Biochemist: The surface this nanobody covers is a mostly helical patch on the target, a putative MazG NTP pyrophosphohydrolase catalytic core domain from Eubacteriales.

The target sequence is MDIKAYEDFLQIVDSIAGSEMSFRYEVERERGYQIVKSAINEAKELGGFGERRIALENLLDILSEVGLFLSIEQINIADRAFGIPKNMNEEILIDYYKKNLVKN

The starting nanobody is EVQLQASGGGLVQPGGSLRLSCAASGITVSDYRTSWYRQAPGKQREVVATIFRSGSTYYQDSVEGRFTISRDMAKNTVYLQMNSLKPEDTAVYFCNAYNPFEGGADYWGQGTQVTVSS

Predicted starting complex, target first:
């Protein structure tokens, strides 16, 4: 795992959670914000116990479930954070996001 | 004990259809990201289709438009409807249930053979 890319991705998500979120589904902004903030806090806690790979996957899984759009550059940071090789579950999640939840 | 029971494979002509079933016990399928994978002889196992906990779906490019993943909550079963089957779809198909939060819970069913022959 690339720890700097991991930390960069968490900071990106935390930064956008309060100001520039775009959702695929018609989710209320405040509700979507709370879900994303809860997910970031859970990821920080789990990563603090040294489970950064699980924390990143769970964060990205929750973001995909709420339909948060990210830029391709932001998704690529998460992709780099997993490193190479990815397991099949990580590959599915990254490919799903790149195909479905990229903002322009 | 968690069990995933895959069934519905068989021999079919090109252009035919099959429906695979993955009956789960010991878990609730909607709590898991559930996927169908396939493995052809001499090839790596690959994802075919996934249904996320939300119900959103994902498909490998080569099957999109031909295959449909779905679930029946009352039967706790995940399905793969395979239409317009091609010889390149020949493989052993496996179902998988995954949840990263439950300690990376990762359950696999036994394979079911799908053979598309002309």

Numbering runs sequentially along each chain, not by an antibody scheme. What is the patch like?

Structural biologist: One stretch of the target is acidic, with Glu57, Asp61 and Glu65, and faces the binder's CDRs. Another presents hydrophobic Met88, Ile92 and Tyr96 to CDR2 and the framework. All structures and binding effects here are computed, and may be mistaken. Each variant is compared with the template, the best design so far, and replaces it only by improving on it.

Biochemist: What does P100F do in CDR3?

Structural biologist: Predicted binding is weaker. Pro100 rests against the target's Glu57 and Asn58, and with phenylalanine no reliable pose emerges. The larger ring may not fit these surroundings.

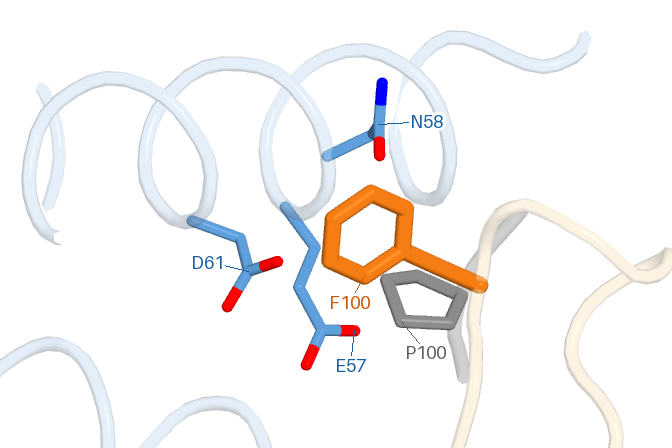
P100F on the template's pose near target Glu57, Asn58 and Asp61, with the old side chain gray, the new orange and target residues blue. Each close-up shows one of several predicted models, with close polar atoms joined by dashes; the text follows the consensus of the predictions, so the two can differ.

Biochemist: And S54L with S56P, in CDR2?

Structural biologist: The pair weakens predicted binding. Ser54 grazes the target's Glu65 and Ser56 hydrogen-bonds to its Tyr25, but the variant's placement is uncertain. Proline removes that hydroxyl and constrains the backbone, though leucine could also contribute.

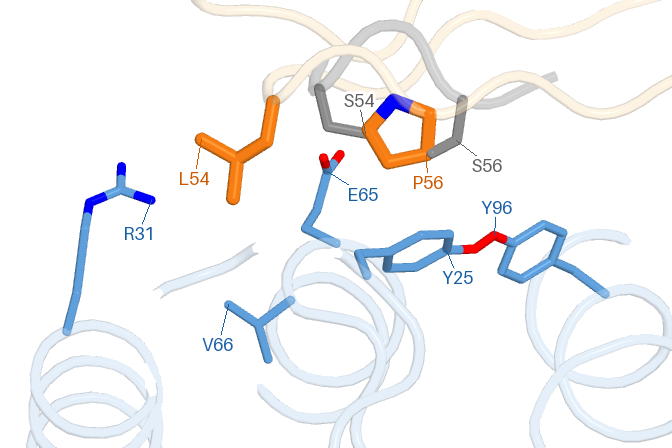
S54L and S56P near target Tyr25, Glu65 and Tyr96.

Biochemist: What about S54F with F101R?

Structural biologist: Predicted binding is much stronger, and this becomes the template. Phe54 lies against the target's Ser64 and Glu65, where serine hardly reached. In CDR3, Phe101 touched target Glu42, Asn58 and Ile62; Arg101 keeps Asn58 and forms a salt bridge with Glu42. The binder's Ser56 also gains packing and a hydrogen bond with target Tyr96. Fuller packing and complementary charge could both help.

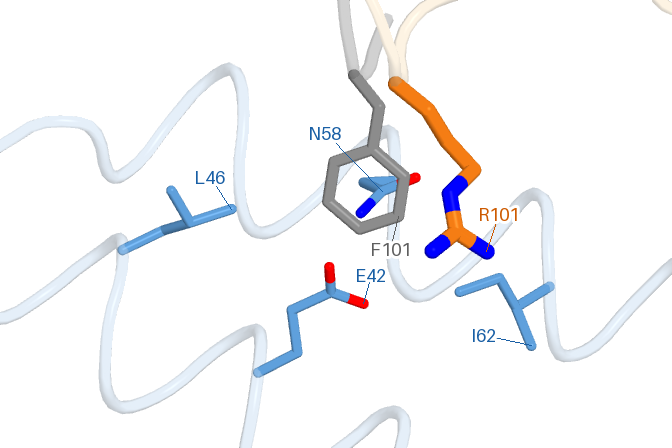
F101R near target Glu42, Asn58 and Ile62.

Biochemist: How does R33N fare in CDR1?

Structural biologist: It gives stronger predicted binding and is carried forward. Arg33 formed salt bridges with target Glu57 and Asp61 and hydrogen-bonded to the Asn89 backbone; Asn33 simply hydrogen-bonds to that Asp61. The binder's Phe52 takes over from Thr50 against target Ile92, and its Tyr59 gains a backbone hydrogen bond to target Lys99. Perhaps the shorter side chain lets the nanobody settle better, outweighing the lost charge pairing.

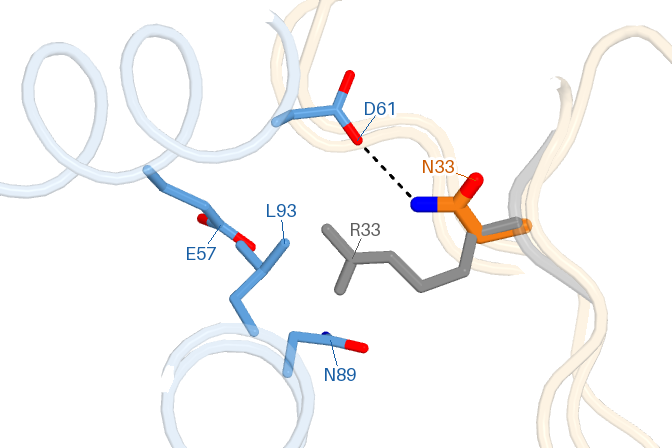
R33N near target Glu57, Asp61 and Asn89.

Biochemist: Then N33G with R53S?

Structural biologist: Much weaker predicted binding follows, without a dependable pose. Asn33's hydrogen bond to target Asp61 is removed along with the salt bridges from CDR2's Arg53 to target Asp61 and Glu65. That probably leaves these carboxylates short of partners.

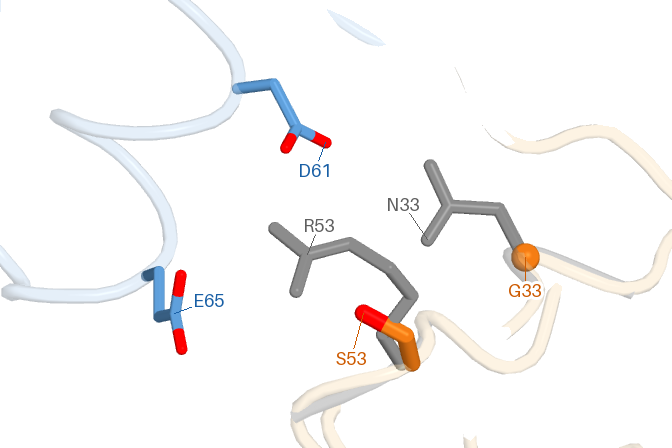
N33G and R53S on the template's pose near target Asp61 and Glu65.

Biochemist: What happens with F54P and R101N?

Structural biologist: Predicted binding is far weaker, and the complex cannot be placed reliably. Phe54 covers target Ser64 and Glu65, while Arg101, in this template, leans on target Ile62. Losing the ring, stiffening CDR2 or removing a positive charge near an acidic surface could each matter.

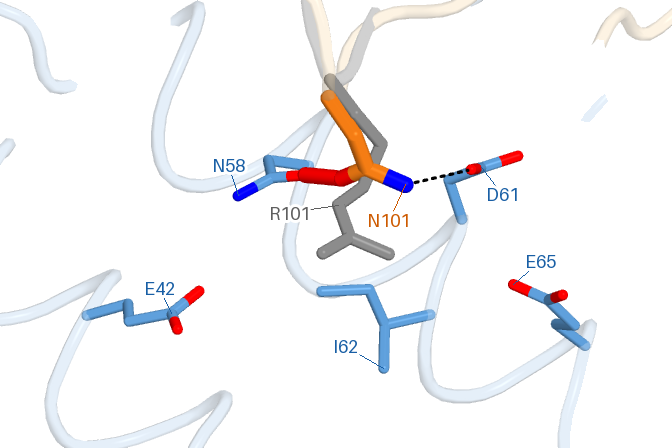
R101N near target Asn58, Ile62 and Glu65.

Biochemist: And F54R with Y58V?

Structural biologist: These make predicted binding much weaker, leaving the pose unsettled. CDR2's Tyr58 lies across target Ile92, Asp95 and Tyr96 and hydrogen-bonds to Asp95. Valine has neither its reach nor its hydroxyl. Arginine might suit the target's Glu65, but it costs the Phe54 ring.

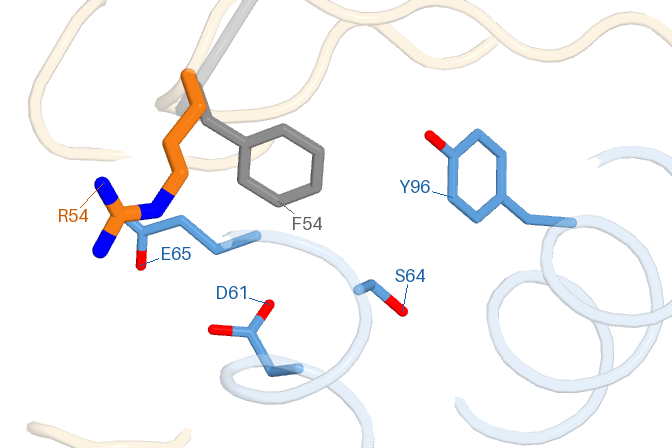
F54R on the template's pose near target Asp61, Ser64 and Glu65.

Biochemist: What about R101P alone?

Structural biologist: Predicted binding is weaker. Arginine's contact with target Ile62 disappears, and proline only brushes the target's Asn58 and Asp61. The position seems to benefit from length, charge or a less constrained backbone.

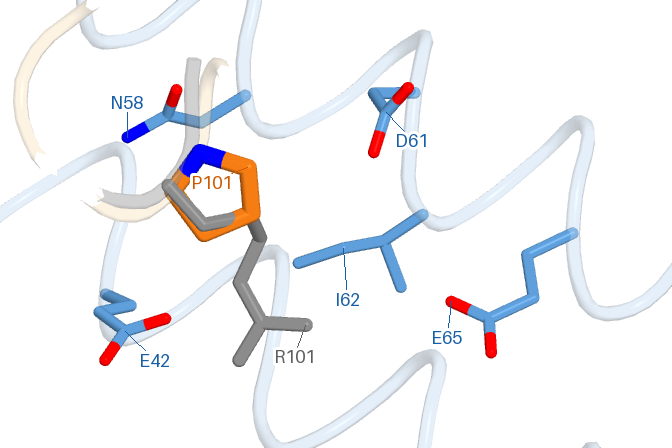
R101P near target Asn58, Asp61 and Ile62.

Biochemist: How about F54S with Y98R?

Structural biologist: Predicted binding is essentially unchanged, so the template stays. Ser54 only skims target Tyr25 and Glu65, giving up the ring's packing. In CDR3, Tyr98 touched target Glu57 and Asn89 and hydrogen-bonded to Glu57; Arg98 keeps Asn89 and makes a salt bridge with Glu57. A gain there may offset a loss at 54.

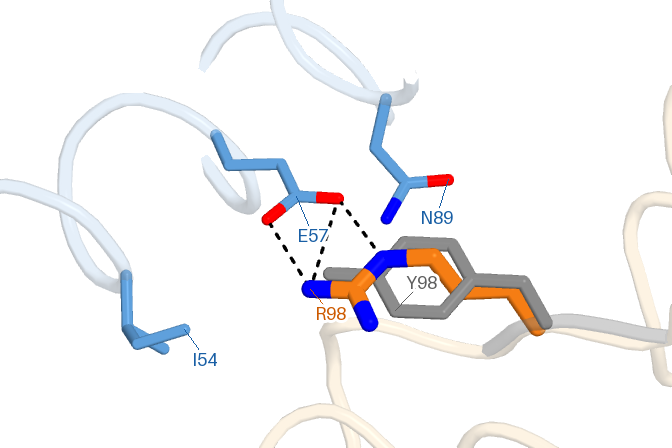
Y98R near target Glu57 and Asn89.

Biochemist: What do S56I and Y58D do?

Structural biologist: They leave predicted binding far weaker, with no trustworthy pose. Isoleucine cannot supply Ser56's hydrogen bond to target Tyr96. Aspartate replaces the Tyr58 ring with a negative charge that would sit near the target's Asp95, plausibly repelling it.

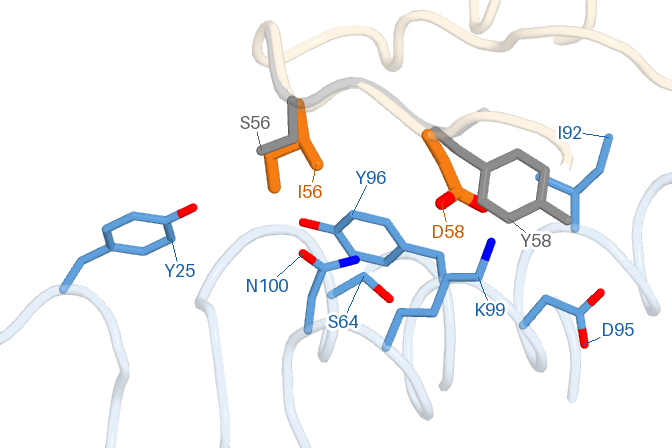
S56I and Y58D on the template's pose near target Ile92, Asp95 and Tyr96.

Biochemist: And T50F with Y98S?

Structural biologist: Much weaker binding is predicted. CDR2's Phe50 presses on target Ile92, which threonine only grazed, but the binder's Phe52 shifts from Ile92 to Leu93. Ser98 loses target Glu57 and scarcely reaches Asn89. The new ring may merely displace a neighbor while serine leaves a gap.

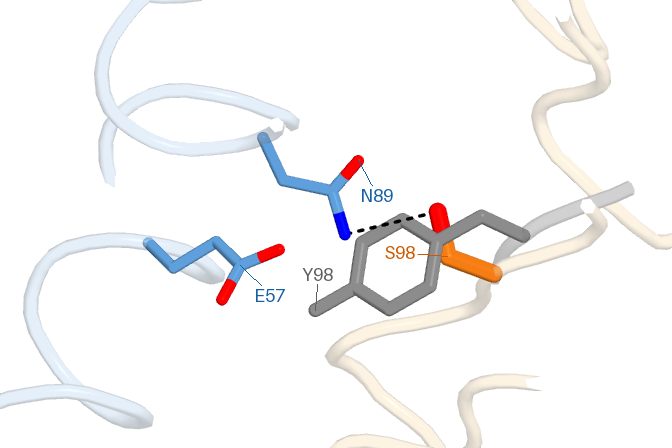
Y98S near target Glu57 and Asn89.

Biochemist: What of T50L with Y58R?

Structural biologist: Predicted binding is again much weaker, and the pose is uncertain. Leucine adds bulk where Thr50 lightly meets target Ile92. Arginine could in principle pair with target Asp95, but may not reproduce Tyr58's flat contact with Ile92 and Tyr96.

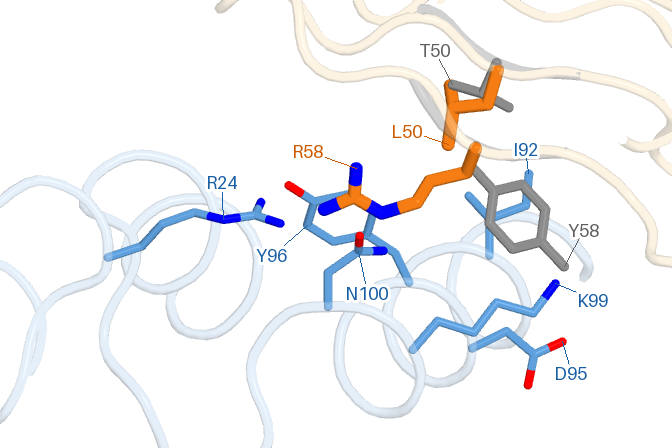
T50L and Y58R on the template's pose near target Ile92, Asp95 and Tyr96.

Biochemist: And F54I with Y58F?

Structural biologist: Predicted binding comes out far weaker, with no convincing placement. Phe58 keeps the ring but lacks the hydroxyl that bonds to target Asp95, while branched Ile54 may cover target Ser64 and Glu65 poorly. Since both change together, the hydroxyl's importance remains unproven.

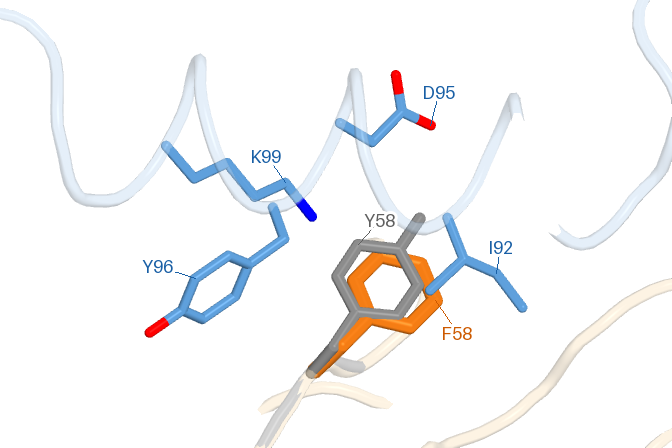
Y58F on the template's pose near target Ile92, Asp95 and Tyr96.

Biochemist: What happens with S56A and P100F?

Structural biologist: Predicted binding is stronger, making this the template. Ala56 still touches target Tyr96, without the hydrogen bond. Pro100 met target Glu57 and Asp61; Phe100 keeps those and extends to Asn89 and Leu93, spanning the acidic and hydrophobic stretches. The binder's Thr50 regains target Ile92, while its Tyr98 loses Glu57 and its Tyr59 loses Lys99. P100F alone weakened the starting design in the predictions, so context matters. Shortening Arg33 may have made room, but no variant isolates that.

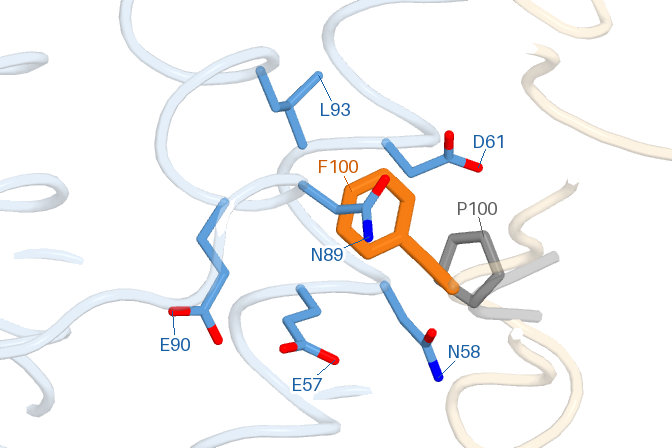
P100F near target Glu57, Asp61, Asn89 and Leu93.

Biochemist: Then F54P with Y98V?

Structural biologist: Predicted binding is far weaker, and no pose is well supported. The rings resting on target Ser64 and Glu65, from position 54, and on target Asn89, from 98, both go. The smaller replacements probably cannot fill those spaces.

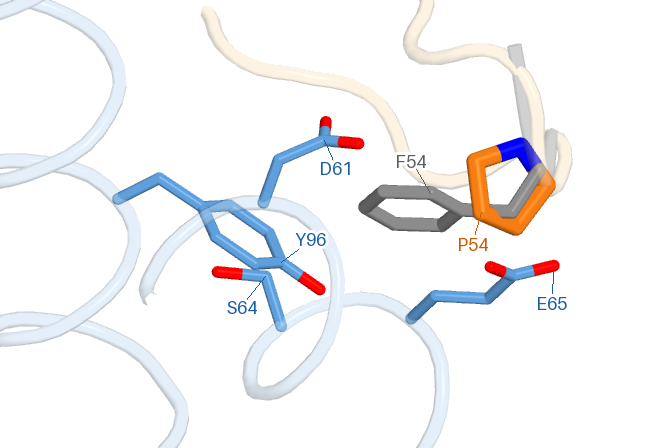
F54P on the template's pose near target Ser64 and Glu65.

Biochemist: And Y98L by itself?

Structural biologist: That makes predicted binding much weaker. Leucine touches target Asn89 just as tyrosine did. The binder's Thr50 loses target Ile92, but its Tyr37 gains a hydrogen bond to Asn89 and its Arg101 a salt bridge to Glu65. The contacts do not explain so large a loss.

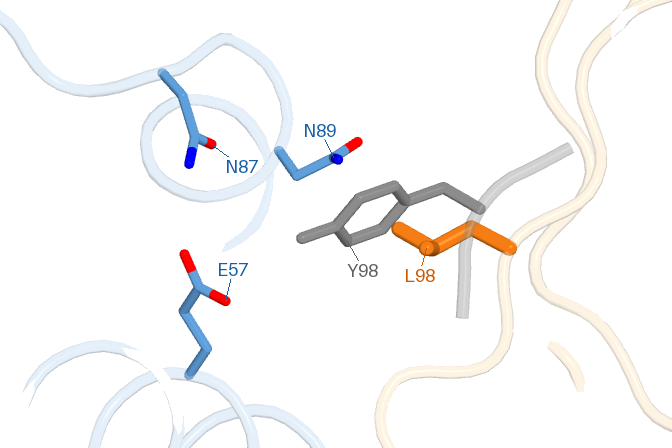
Y98L near target Glu57, Asn87 and Asn89.

Biochemist: How do T57I and F100P fare?

Structural biologist: Weaker predicted binding results. In CDR2, isoleucine only grazes target Tyr96, as threonine did. Pro100 keeps target Glu57 and Asp61 but gives up Asn89 and Leu93. That lost reach seems the likelier cause, even though the binder's Tyr98 regains Glu57 and its Arg101 pairs with Glu65.

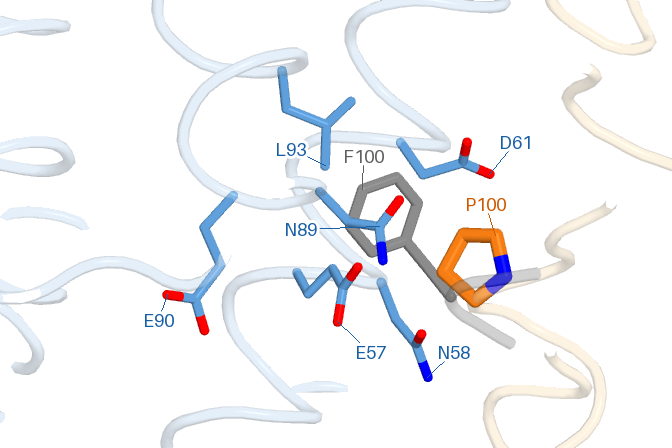
F100P near target Glu57, Asp61, Asn89 and Leu93.

Biochemist: What do F54S and Y98R do on this template?

Structural biologist: Here predicted binding is much weaker, with no reliable pose, although the same pair was neutral earlier. Phe54's packing on target Ser64 and Glu65 is again removed, and Tyr98 now starts out touching only target Asn89. With Phe100 lying against the target's Glu57, Arg98 may be unable to form a compensating salt bridge.

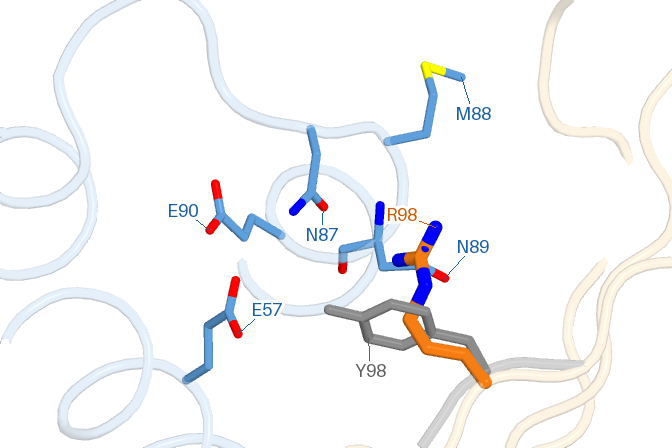
Y98R on the template's pose near target Glu57, Met88 and Asn89.

Biochemist: And A56L with Y58S?

Structural biologist: Predicted binding is far weaker, with the placement in doubt. Leucine may crowd target Tyr96 where alanine fits, and serine is probably too short to replace Tyr58 against target Ile92, Asp95 and Tyr96.

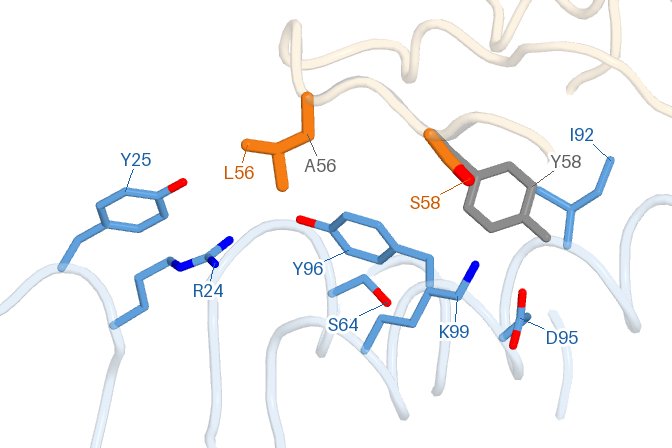
A56L and Y58S on the template's pose near target Ile92, Asp95 and Tyr96.

Biochemist: Which design is best overall?

Structural biologist: The one carrying R33N, S54F, S56A, P100F and F101R. Its predicted binding is much stronger than the starting nanobody's, though the modelled interface is only moderately certain.

Its sequence is EVQLQASGGGLVQPGGSLRLSCAASGITVSDYNTSWYRQAPGKQREVVATIFRFGATYYQDSVEGRFTISRDMAKNTVYLQMNSLKPEDTAVYFCNAYNFREGGADYWGQGTQVTVSS

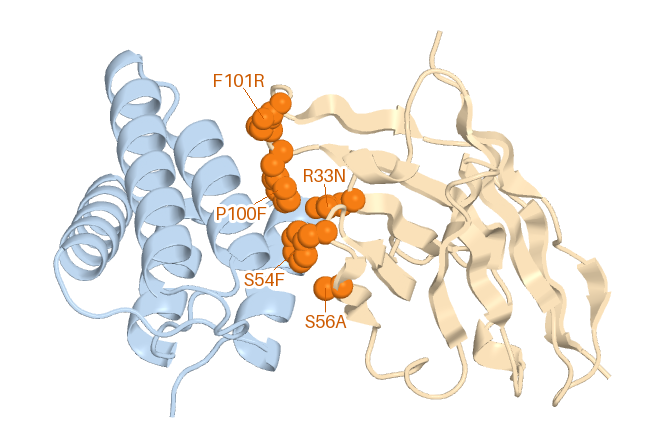
The final complex, with the target pale blue, the binder pale orange and side chains that differ from the start as orange spheres.

Biochemist: So what does this target want from a binder?

Structural biologist: Along the acidic stretch, the predictions favor Arg53 paired with target Asp61 and Glu65, a Phe54 ring over Ser64 and Glu65, and arginine at 101, which ends up hydrogen-bonding through its backbone to target Asn58. Positive charge is not preferred everywhere: asparagine beats arginine at 33. In that setting, Phe100 links target Glu57 and Asp61 to Asn89 and Leu93, with Tyr98 also against Asn89.

On the hydrophobic stretch, they favor Phe52 and Tyr58 over target Ile92 and Tyr96, a hydrogen bond from Tyr58 to Asp95, and small residues at binder positions 50 and 56. The framework adds Tyr37 against target Met88, Val47 against Ile92 and its own Asp61 paired with Lys99.

They argue against proline at 54, 56 or 101, bulk at 50 or 56, smaller side chains at 98, and replacing Tyr58. Most of that evidence comes from paired substitutions, so individual blame is uncertain, and a substitution's predicted effect can change with the template.